A helical minibinder against purine nucleoside phosphorylase

A glutamine on a helix of purine nucleoside phosphorylase sits at the centre of the site considered here, offering an amide that can both donate and accept hydrogen bonds. A histidine and an aspartate lie nearby, while leucines, a cysteine and a phenylalanine form an adjoining nonpolar patch. A 76-residue binder covers this surface with its second and third helices. All structures and binding outcomes described here are computed, not measured.

Target sequence: MKTKILVSACLMGFKVRYNGQDKPLLADVLTRWQQENRLVIHCPELAAGLSTPRLPAELVGGGGLAALNGSANILESDGTDVSQHYLLAACLALKTAQESGCRLALMTDGSPTCGSLKIYDGTFQGRTQPGMGVATAFLRQHGIEVYADSEISALIARVAELDG

Starting binder sequence: GNLKMIEKMLEKAEAGQLSMDEFIEYYARYYADRDRDRRDRDGRDGRDRRRREREEREESRLFRKLIILFIKRQAQ

A model of the two together, with the target as the first chain:
Amino acid sequence: MKTKILVSACLMGFKVRYNGQDKPLLADVLTRWQQENRLVIHCPELAAGLSTPRLPAELVGGGGLAALNGSANILESDGTDVSQHYLLAACLALKTAQESGCRLALMTDGSPTCGSLKIYDGTFQGRTQPGMGVATAFLRQHGIEVYADSEISALIARVAELDG
Amino acid sequence: GNLKMIEKMLEKAEAGQLSMDEFIEYYARYYADRDRDRRDRDGRDGRDRRRREREEREESRLFRKLIILFIKRQAQ
């Protein structure tokens, strides 16, 4: 049985990021996995009704786990609190992963939704810190392994282990 | 209005009886209703507008409480 992978839409060339652009990950393995019907392409923020383009947003007061429990907020660069929308995005990502049988996810790093190694630090100055987004935190709480775009080699190895 | 529905959803979430599909549907309804109310407010007098703005702030606070409670229930 082939292992299913939830994949951020922007990594597959969809122009869905906050600035209206994509962030494609150019790897031959993604083409092969797509042909094998193992990829479940998802954009949590668009699924939650956030527009493209939109103002950049950062986690403030903590990381994704803190936002899930209500002790951190997600703010747009103009100060607008958009936490509720990003929490919905996390819910939709989990729903999609569970309904599709995804055990793994490949997500854009640095995002307040999908970041898994780093997030922006909430100062809107282009600075990152170690941490994870709300969707990554929620997926991990439910046993789904989340890989950053920079970790594609580790993901390939993990898929081979699980497919065995 | 909307306050009664938020309280109903909070009761369902507390009892473990609010499904993911119900939550997502209510979430969409909440914002559609709020956007409609905001458009209607543009034609109201200042006292009425301020009252609705206070009500909206309370509704938003409770809606955030609902989201957090729902997420906690989903974690286990």
């Amino acid at each position: 049985m082939k292992t299913k992978i939830l994949v951020s839409a922007c990594l597959m060339g969809f122009k869905v990021r906050y600035n209206g652009q994509d962030k494609p990950l150019l790897a031959d393995v993604l083409t092969r996995w797509q042909q094998e019907n193992r990829l479940v392409i998802h954009c949590p923020e668009l699924a939650a009704g956030l527009s493209t383009p939109r103002l950049p947003a950062e986690l403030v007061g903590g990381g994704g786990l803190a936002a899930l429990n209500g002790s951190a907020n997600i703010l747009e660069s103009d100060g607008t609190d958009v936490s509720q929308h990003y929490l919905l995005a996390a819910c939709l990502a989990l729903k999609t992963a569970q309904e599709s049988g995804c055990r793994l996810a490949l997500m854009t790093d640095g995002s307040p939704t999908c970041g898994s190694l780093k997030i922006y630090d909430g100062t809107f100055q282009g600075r990152t810190q170690p941490g994870m987004g709300v969707a990554t935190a929620f997926l991990r709480q439910h046993g789904i392994e989340v890989y950053a775009d920079s970790e594609i080699s580790a993901l390939i190895a993990r898929v081979a282990e699980l497919d065995g | 209005g909307n306050l009664k529905m938020i309280e109903k959803m909070l009761e369902k979430a507390e009892a473990g009886q609010l499904s993911m599909d119900e939550f997502i549907e209510y979430y969409a309804r909440y914002y559609a209703d709020r956007d409609r109310d905001r458009r209607d407010r543009d034609g109201r007098d200042g006292r009425d507008r301020r009252r609705r703005e206070r009500e909206e702030r309370e509704e938003s606070r409770l809606f955030r409480k609902l989201i957090i409670l729902f997420i906690k229930r989903q974690a286990q």

The central glutamine is target Q84. Each mutant is made from the best design so far, called the template, and compared with it.

Q74A shortens a residue near the end of binder helix 3 that rests against target F138 and hydrogen-bonds through its backbone to H142. In the model, the change makes the binder stickier toward the target. Alanine keeps both contacts, which suggests that a methyl group suffices here, and its preference for helices may also help. Q74A enters the template.

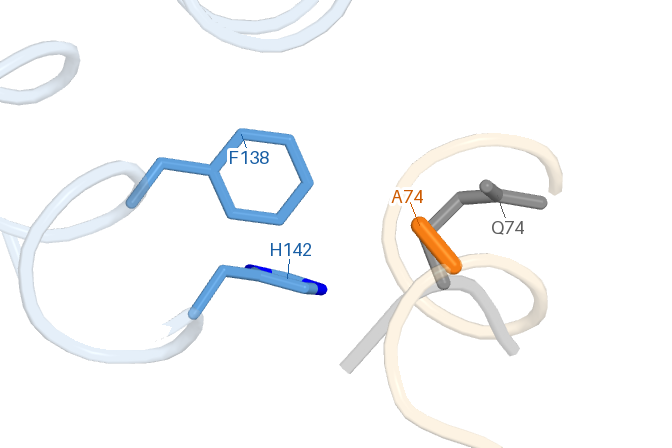
Q74A is shown beside target F138 and H142, with the old side chain gray, the new one orange and target residues blue. These views use one predicted model apiece and draw its polar contacts as dashes; the text follows the consensus of the predictions, so the two can differ.

A75S adds a hydroxyl to the next binder residue, which only grazes target H142. In silico, this should leave affinity about where it is. Serine brushes target F138, Q141 and H142, while binder A74 loses its contact with F138. The position seems too peripheral to matter much, and the template stands.

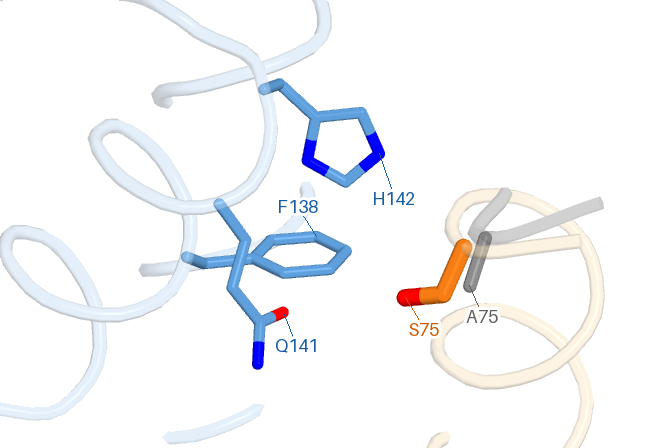
A75S is shown with target F138, Q141 and H142.

D35L/A74S alters a helix 2 aspartate with no lasting target contact and the alanine lying against target F138. Predicted affinity falls sharply. L35 finds no partner, and S74 keeps the backbone bond to H142 but leaves F138. A hydroxyl may suit that ring less well than a plain methyl, although either change could be responsible. Neither is kept.

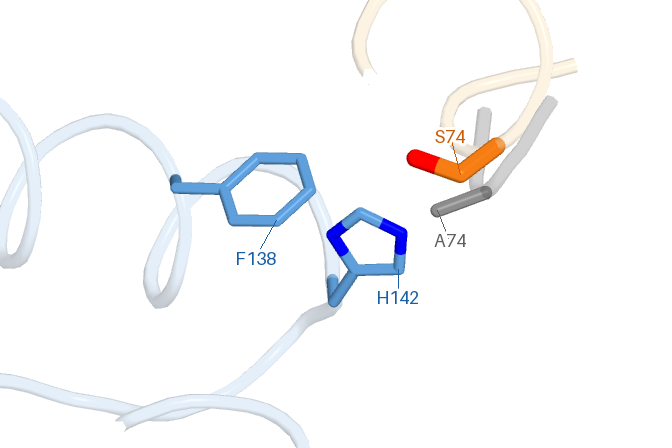
A74S is shown with target F138 and H142.

S60D/I67P replaces two helix 3 residues, a serine hydrogen-bonded to target Q84 and an isoleucine nestled among Q84, L87 and L88. Modelled binding is far below the template's. D60 has no steady partner, and P67 reaches only L87. Proline lacks the backbone NH that a helix needs, so distortion is plausible, but its effect cannot be separated from that of losing the serine.

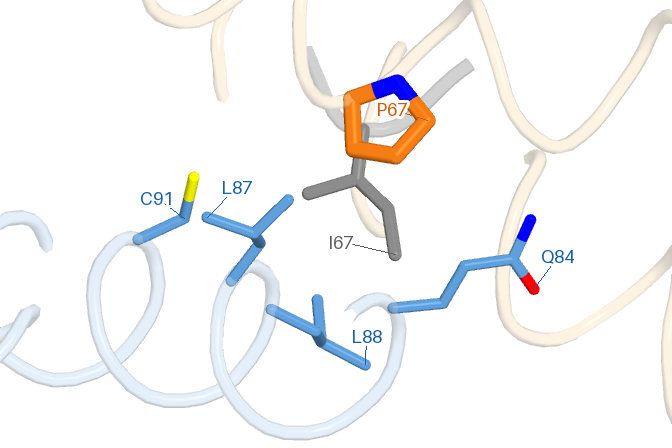
I67P is shown with target Q84, L87, L88 and C91.

I67V removes just one carbon from the same isoleucine, which spans target Q84, L87 and L88. By the model's reckoning, this mutant is a much weaker binder than the template. Valine retains only L87, and binder S60 loses its hydrogen bond to Q84. Valine and proline give up the same contacts, so the full reach of isoleucine probably helps seat the helix.

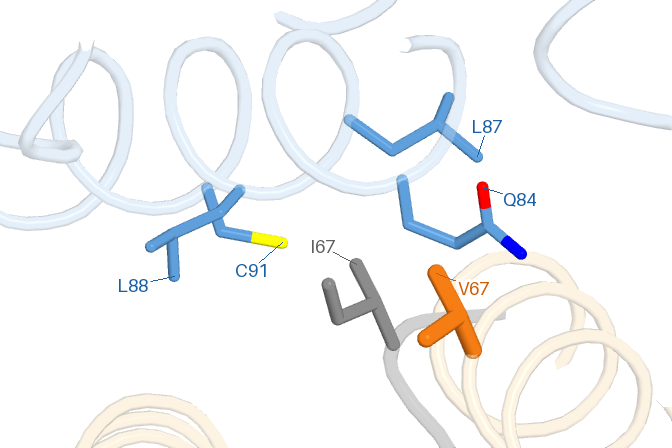
I67V is shown with target Q84, L87, L88 and C91.

D35E/I71V lengthens the unengaged aspartate and trims a helix 3 isoleucine that meets target L68, L87, C91 and F138. The computed result is much weaker binding. E35 stays out of contact, while V71 holds L68 and F138 but loses L87 and C91. Poorer filling of the nonpolar patch is the likelier cause, though the pairing leaves this unproven. The template keeps both its residues.

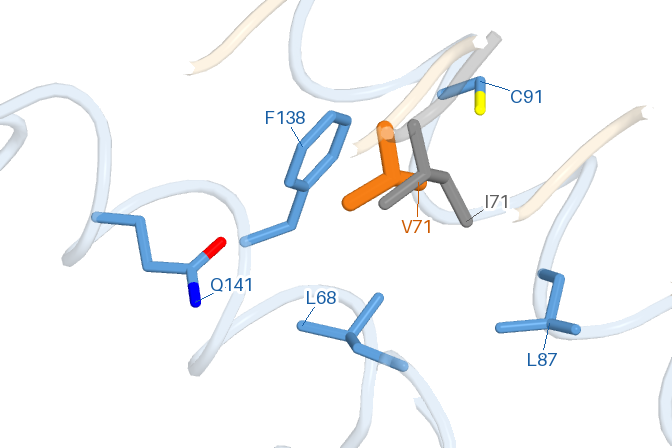
I71V is shown with target L68, L87, C91, F138 and Q141.

Y31Q/S60N changes two binder residues that hydrogen-bond to target Q84, of which the helix 2 tyrosine also leans on H85. The pair renders the modelled binder less sticky and is set aside. Q31 now lies against target G49 and bonds to its backbone and to H85, while N60 touches Q84 and still bonds to it. These new contacts apparently fail to compensate, perhaps because a flexible amide is a poor substitute for a rigid ring.

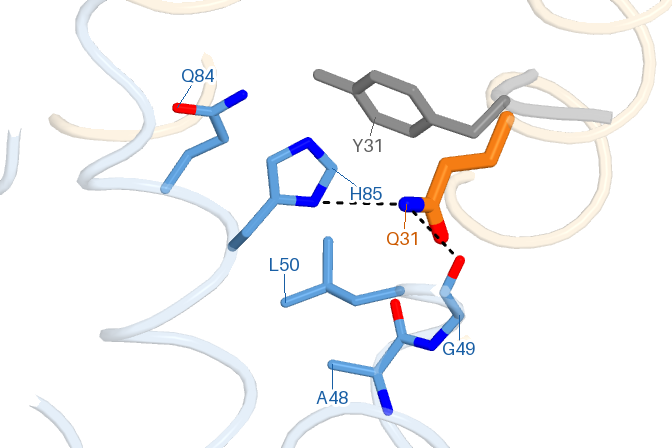
Y31Q is shown with target A48, G49, L50, Q84 and H85.

A28L/R64K enlarges a helix 2 alanine that has no steady contact and replaces a helix 3 arginine. That arginine forms a salt bridge with target D81, hydrogen-bonds to N73 and the A72 backbone, and lies along S83 and L87. In silico, the pair should raise affinity. L28 reaches target A48, and K64 keeps D81, N73 and S83 while giving up A72 and L87. Binder Y27 also gains a bond to the Q84 backbone. Added nonpolar contact with the salt bridge preserved may explain the gain, but neither change can be credited alone. Both join Q74A in the template.

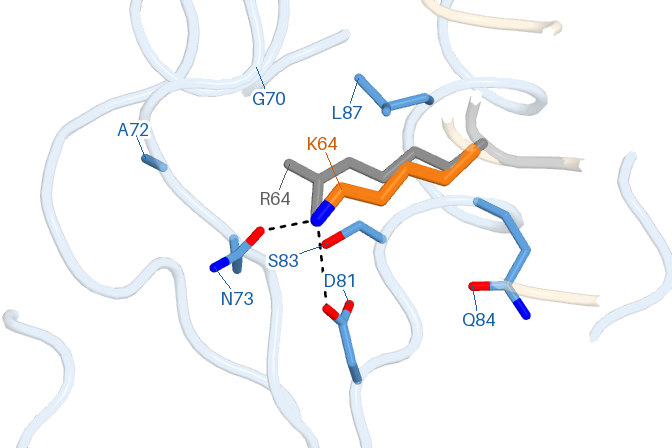
R64K is shown with target residues including A72, N73, D81, S83 and L87.

S60L/K72Q replaces the serine bonded to target Q84 and a helix 3 lysine that merely skims target N69. Predicted affinity drops steeply. Q72 settles against N69, but L60 makes no lasting contact and binder F63 also parts from Q84. Leucine cannot supply the serine's side-chain hydrogen bond, and glutamine removes a positive charge, so either could contribute.

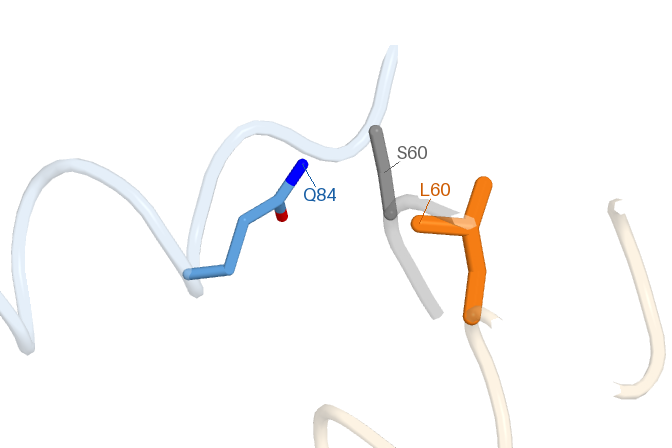
S60L is shown with target Q84.

K72R puts another basic residue in place of that lysine at the fringe of target N69. Modelled binding is essentially level with the template's. Arginine makes the same glancing contact, as might be expected of a similarly long and charged side chain. The lysine stays.

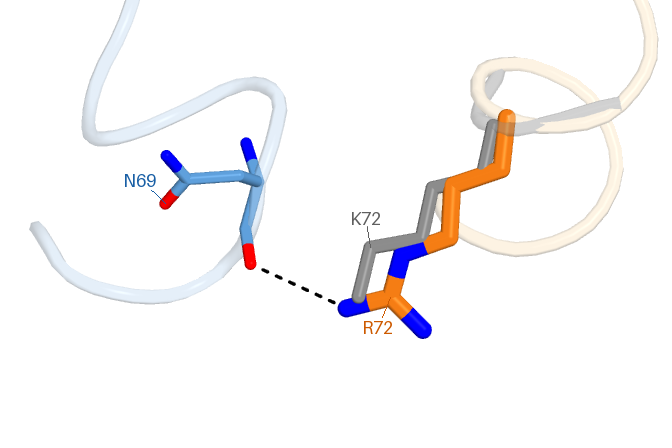
K72R is shown with target N69.

K64Q/K72A neutralizes two binder lysines, the first engaged with target D81, N73 and S83, the second just within reach of N69. The model rates this mutant a far weaker binder than the template. Q64 abandons the lysine's partners for a hydrogen bond to target Q84, and binder A72 has no steady contact. Binder S60 loses its own bond to Q84, and L28 leaves target A48. The missing salt bridge is a plausible cause, though the change at 72 may matter as well.

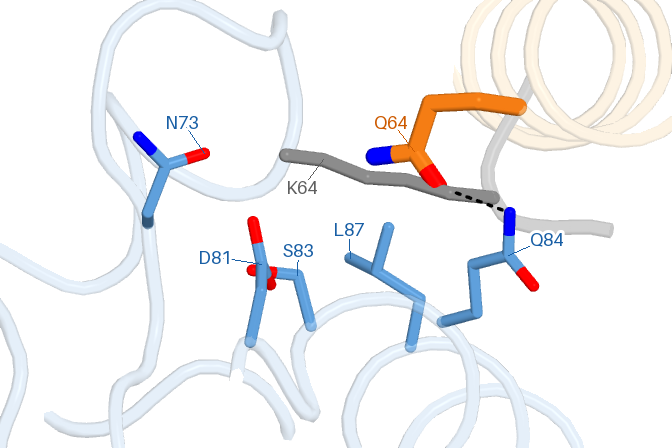
K64Q is shown with target N73, D81, S83, Q84 and L87.

K65H/A75S changes two helix 3 residues that lack steady target contacts in the current template. Computed binding is about unaltered. H65 remains unengaged, S75 again brushes target F138, Q141 and H142, and binder A74 again slips off F138. Both positions appear tolerant of these changes, and neither change is adopted.

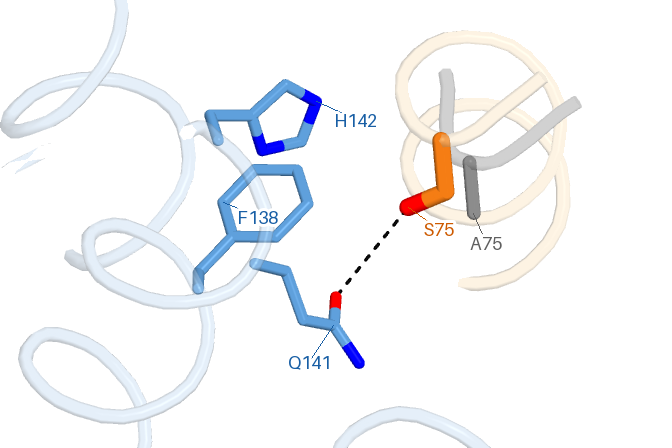
A75S, here from the double mutant, is shown with target F138, Q141 and H142.

D42R reverses the charge of a binder loop residue that makes no lasting contact with the target. The binder is predicted to be about as sticky as before. Arginine finds no partner either, presumably because this position lies too far from the interface. The template is unchanged.

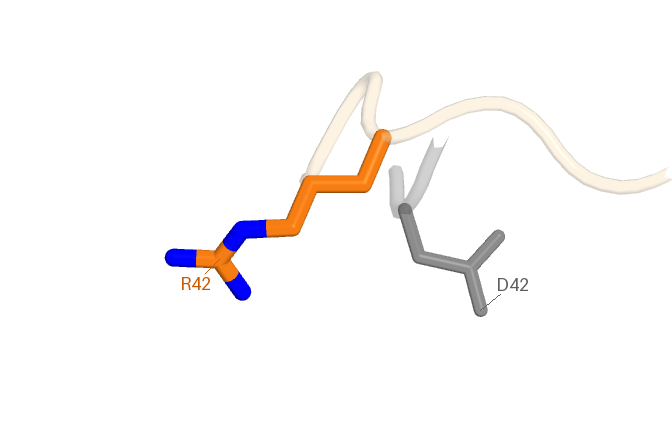
D42R is shown with no target residue close enough to be drawn.

Y31F removes the hydroxyl from the tyrosine that bonds to target Q84 and leans on H85. In silico, this should lower affinity greatly. The ring still meets H85, but the bond to Q84 is gone. Binder S60 also loses its bond to Q84, Y27 its packing against H85, and L28 its contact with A48. Since this change stands alone, the hydroxyl appears to hold a wider set of contacts in register.

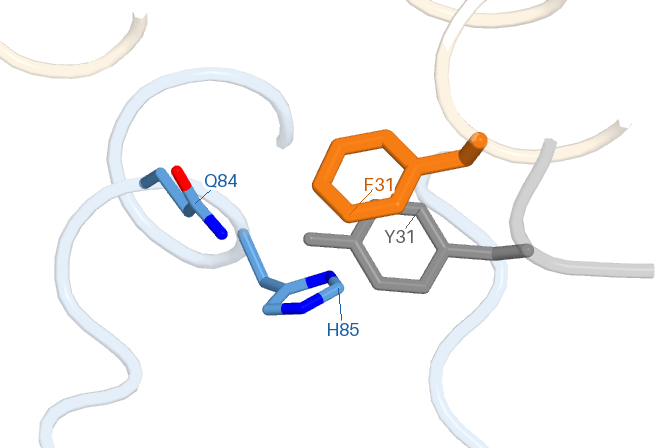
Y31F is shown with target Q84 and H85.

Y27K/K64V replaces a helix 2 tyrosine and the lysine engaged with target D81, N73 and S83. The tyrosine covers target Q84, H85 and L88, and hydrogen-bonds to the backbones of Q84 and H85 and to the H85 side chain. Predicted affinity goes down. K27 bonds to Q84 and touches L88, while V64 trades the polar links for contact with S83, Q84 and L87. Binder Y31 picks up target A48 and G49 as L28 leaves A48. These contacts may cushion the loss of the ring and the salt bridge, whose separate costs are unknown.

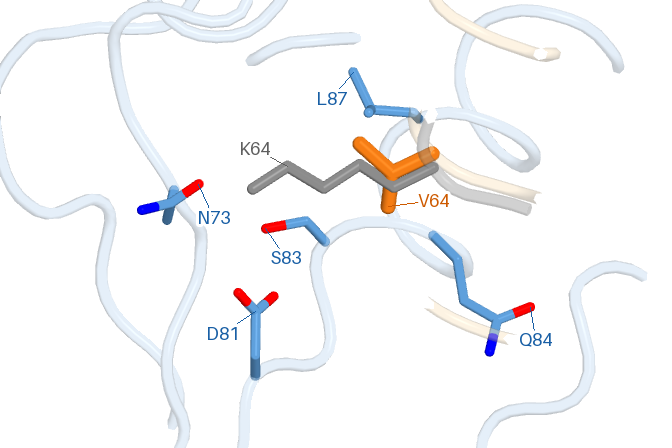
K64V is shown with target N73, D81, S83, Q84 and L87.

K72Q, now on its own, neutralizes the lysine that skims target N69. Modelled binding is far down against the template. Glutamine only grazes target L68 and N69, yet binder Y27, on the other helix, loses its packing against Q84 and its bonds to the Q84 and H85 backbones. The local contacts do not explain this. A role for positive charge would fit the tolerance of arginine and the poor results of the mutants carrying glutamine or alanine here. It also follows that the earlier paired losses cannot be assigned simply to S60L or K64Q.

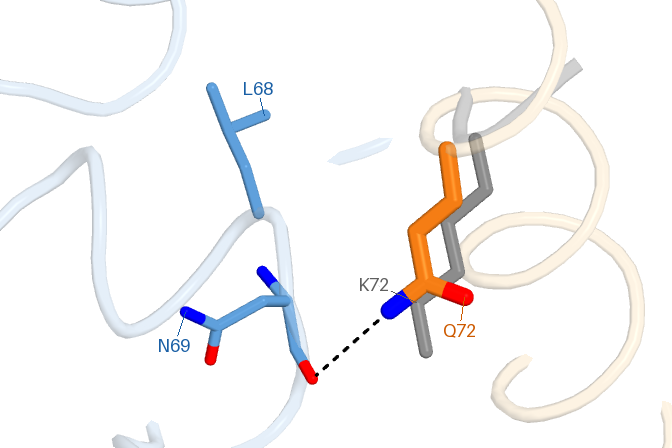
K72Q is shown with target L68 and N69.

The best design overall is A28L/R64K/Q74A, which has a confidently modelled interface and is predicted to bind far better than the starting binder.

Final binder sequence: GNLKMIEKMLEKAEAGQLSMDEFIEYYLRYYADRDRDRRDRDGRDGRDRRRREREEREESRLFKKLIILFIKRAAQ

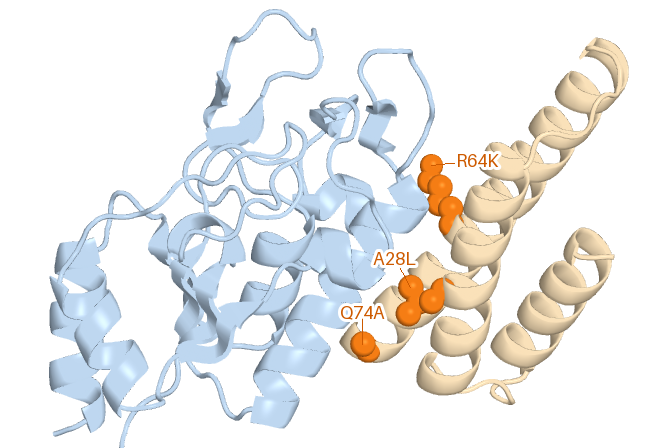
The whole final complex is shown with the target pale blue, the binder pale orange and the side chains changed by A28L/R64K/Q74A as orange spheres.

The predictions favor a binder that surrounds target Q84 and H85 with aromatic rings and well-placed hydroxyls. The clearest case is tyrosine at binder position 31, with less direct support for Y27 and a small polar residue at 60. Over the nonpolar patch they favor full-sized isoleucine at 67 and probably at 71, with a compact alanine at 74 beside target F138. Leucine at 28, reaching target A48, is favored together with lysine at 64, paired with target D81, and position 72 appears to need a positive side chain despite its slight contact. Binder positions 42, 65 and 75 tolerate the changes tried but offer no predicted gain. The models argue against removing the hydroxyl at 31, shortening the isoleucines, placing proline within helix 3, or neutralizing 72 and probably 64.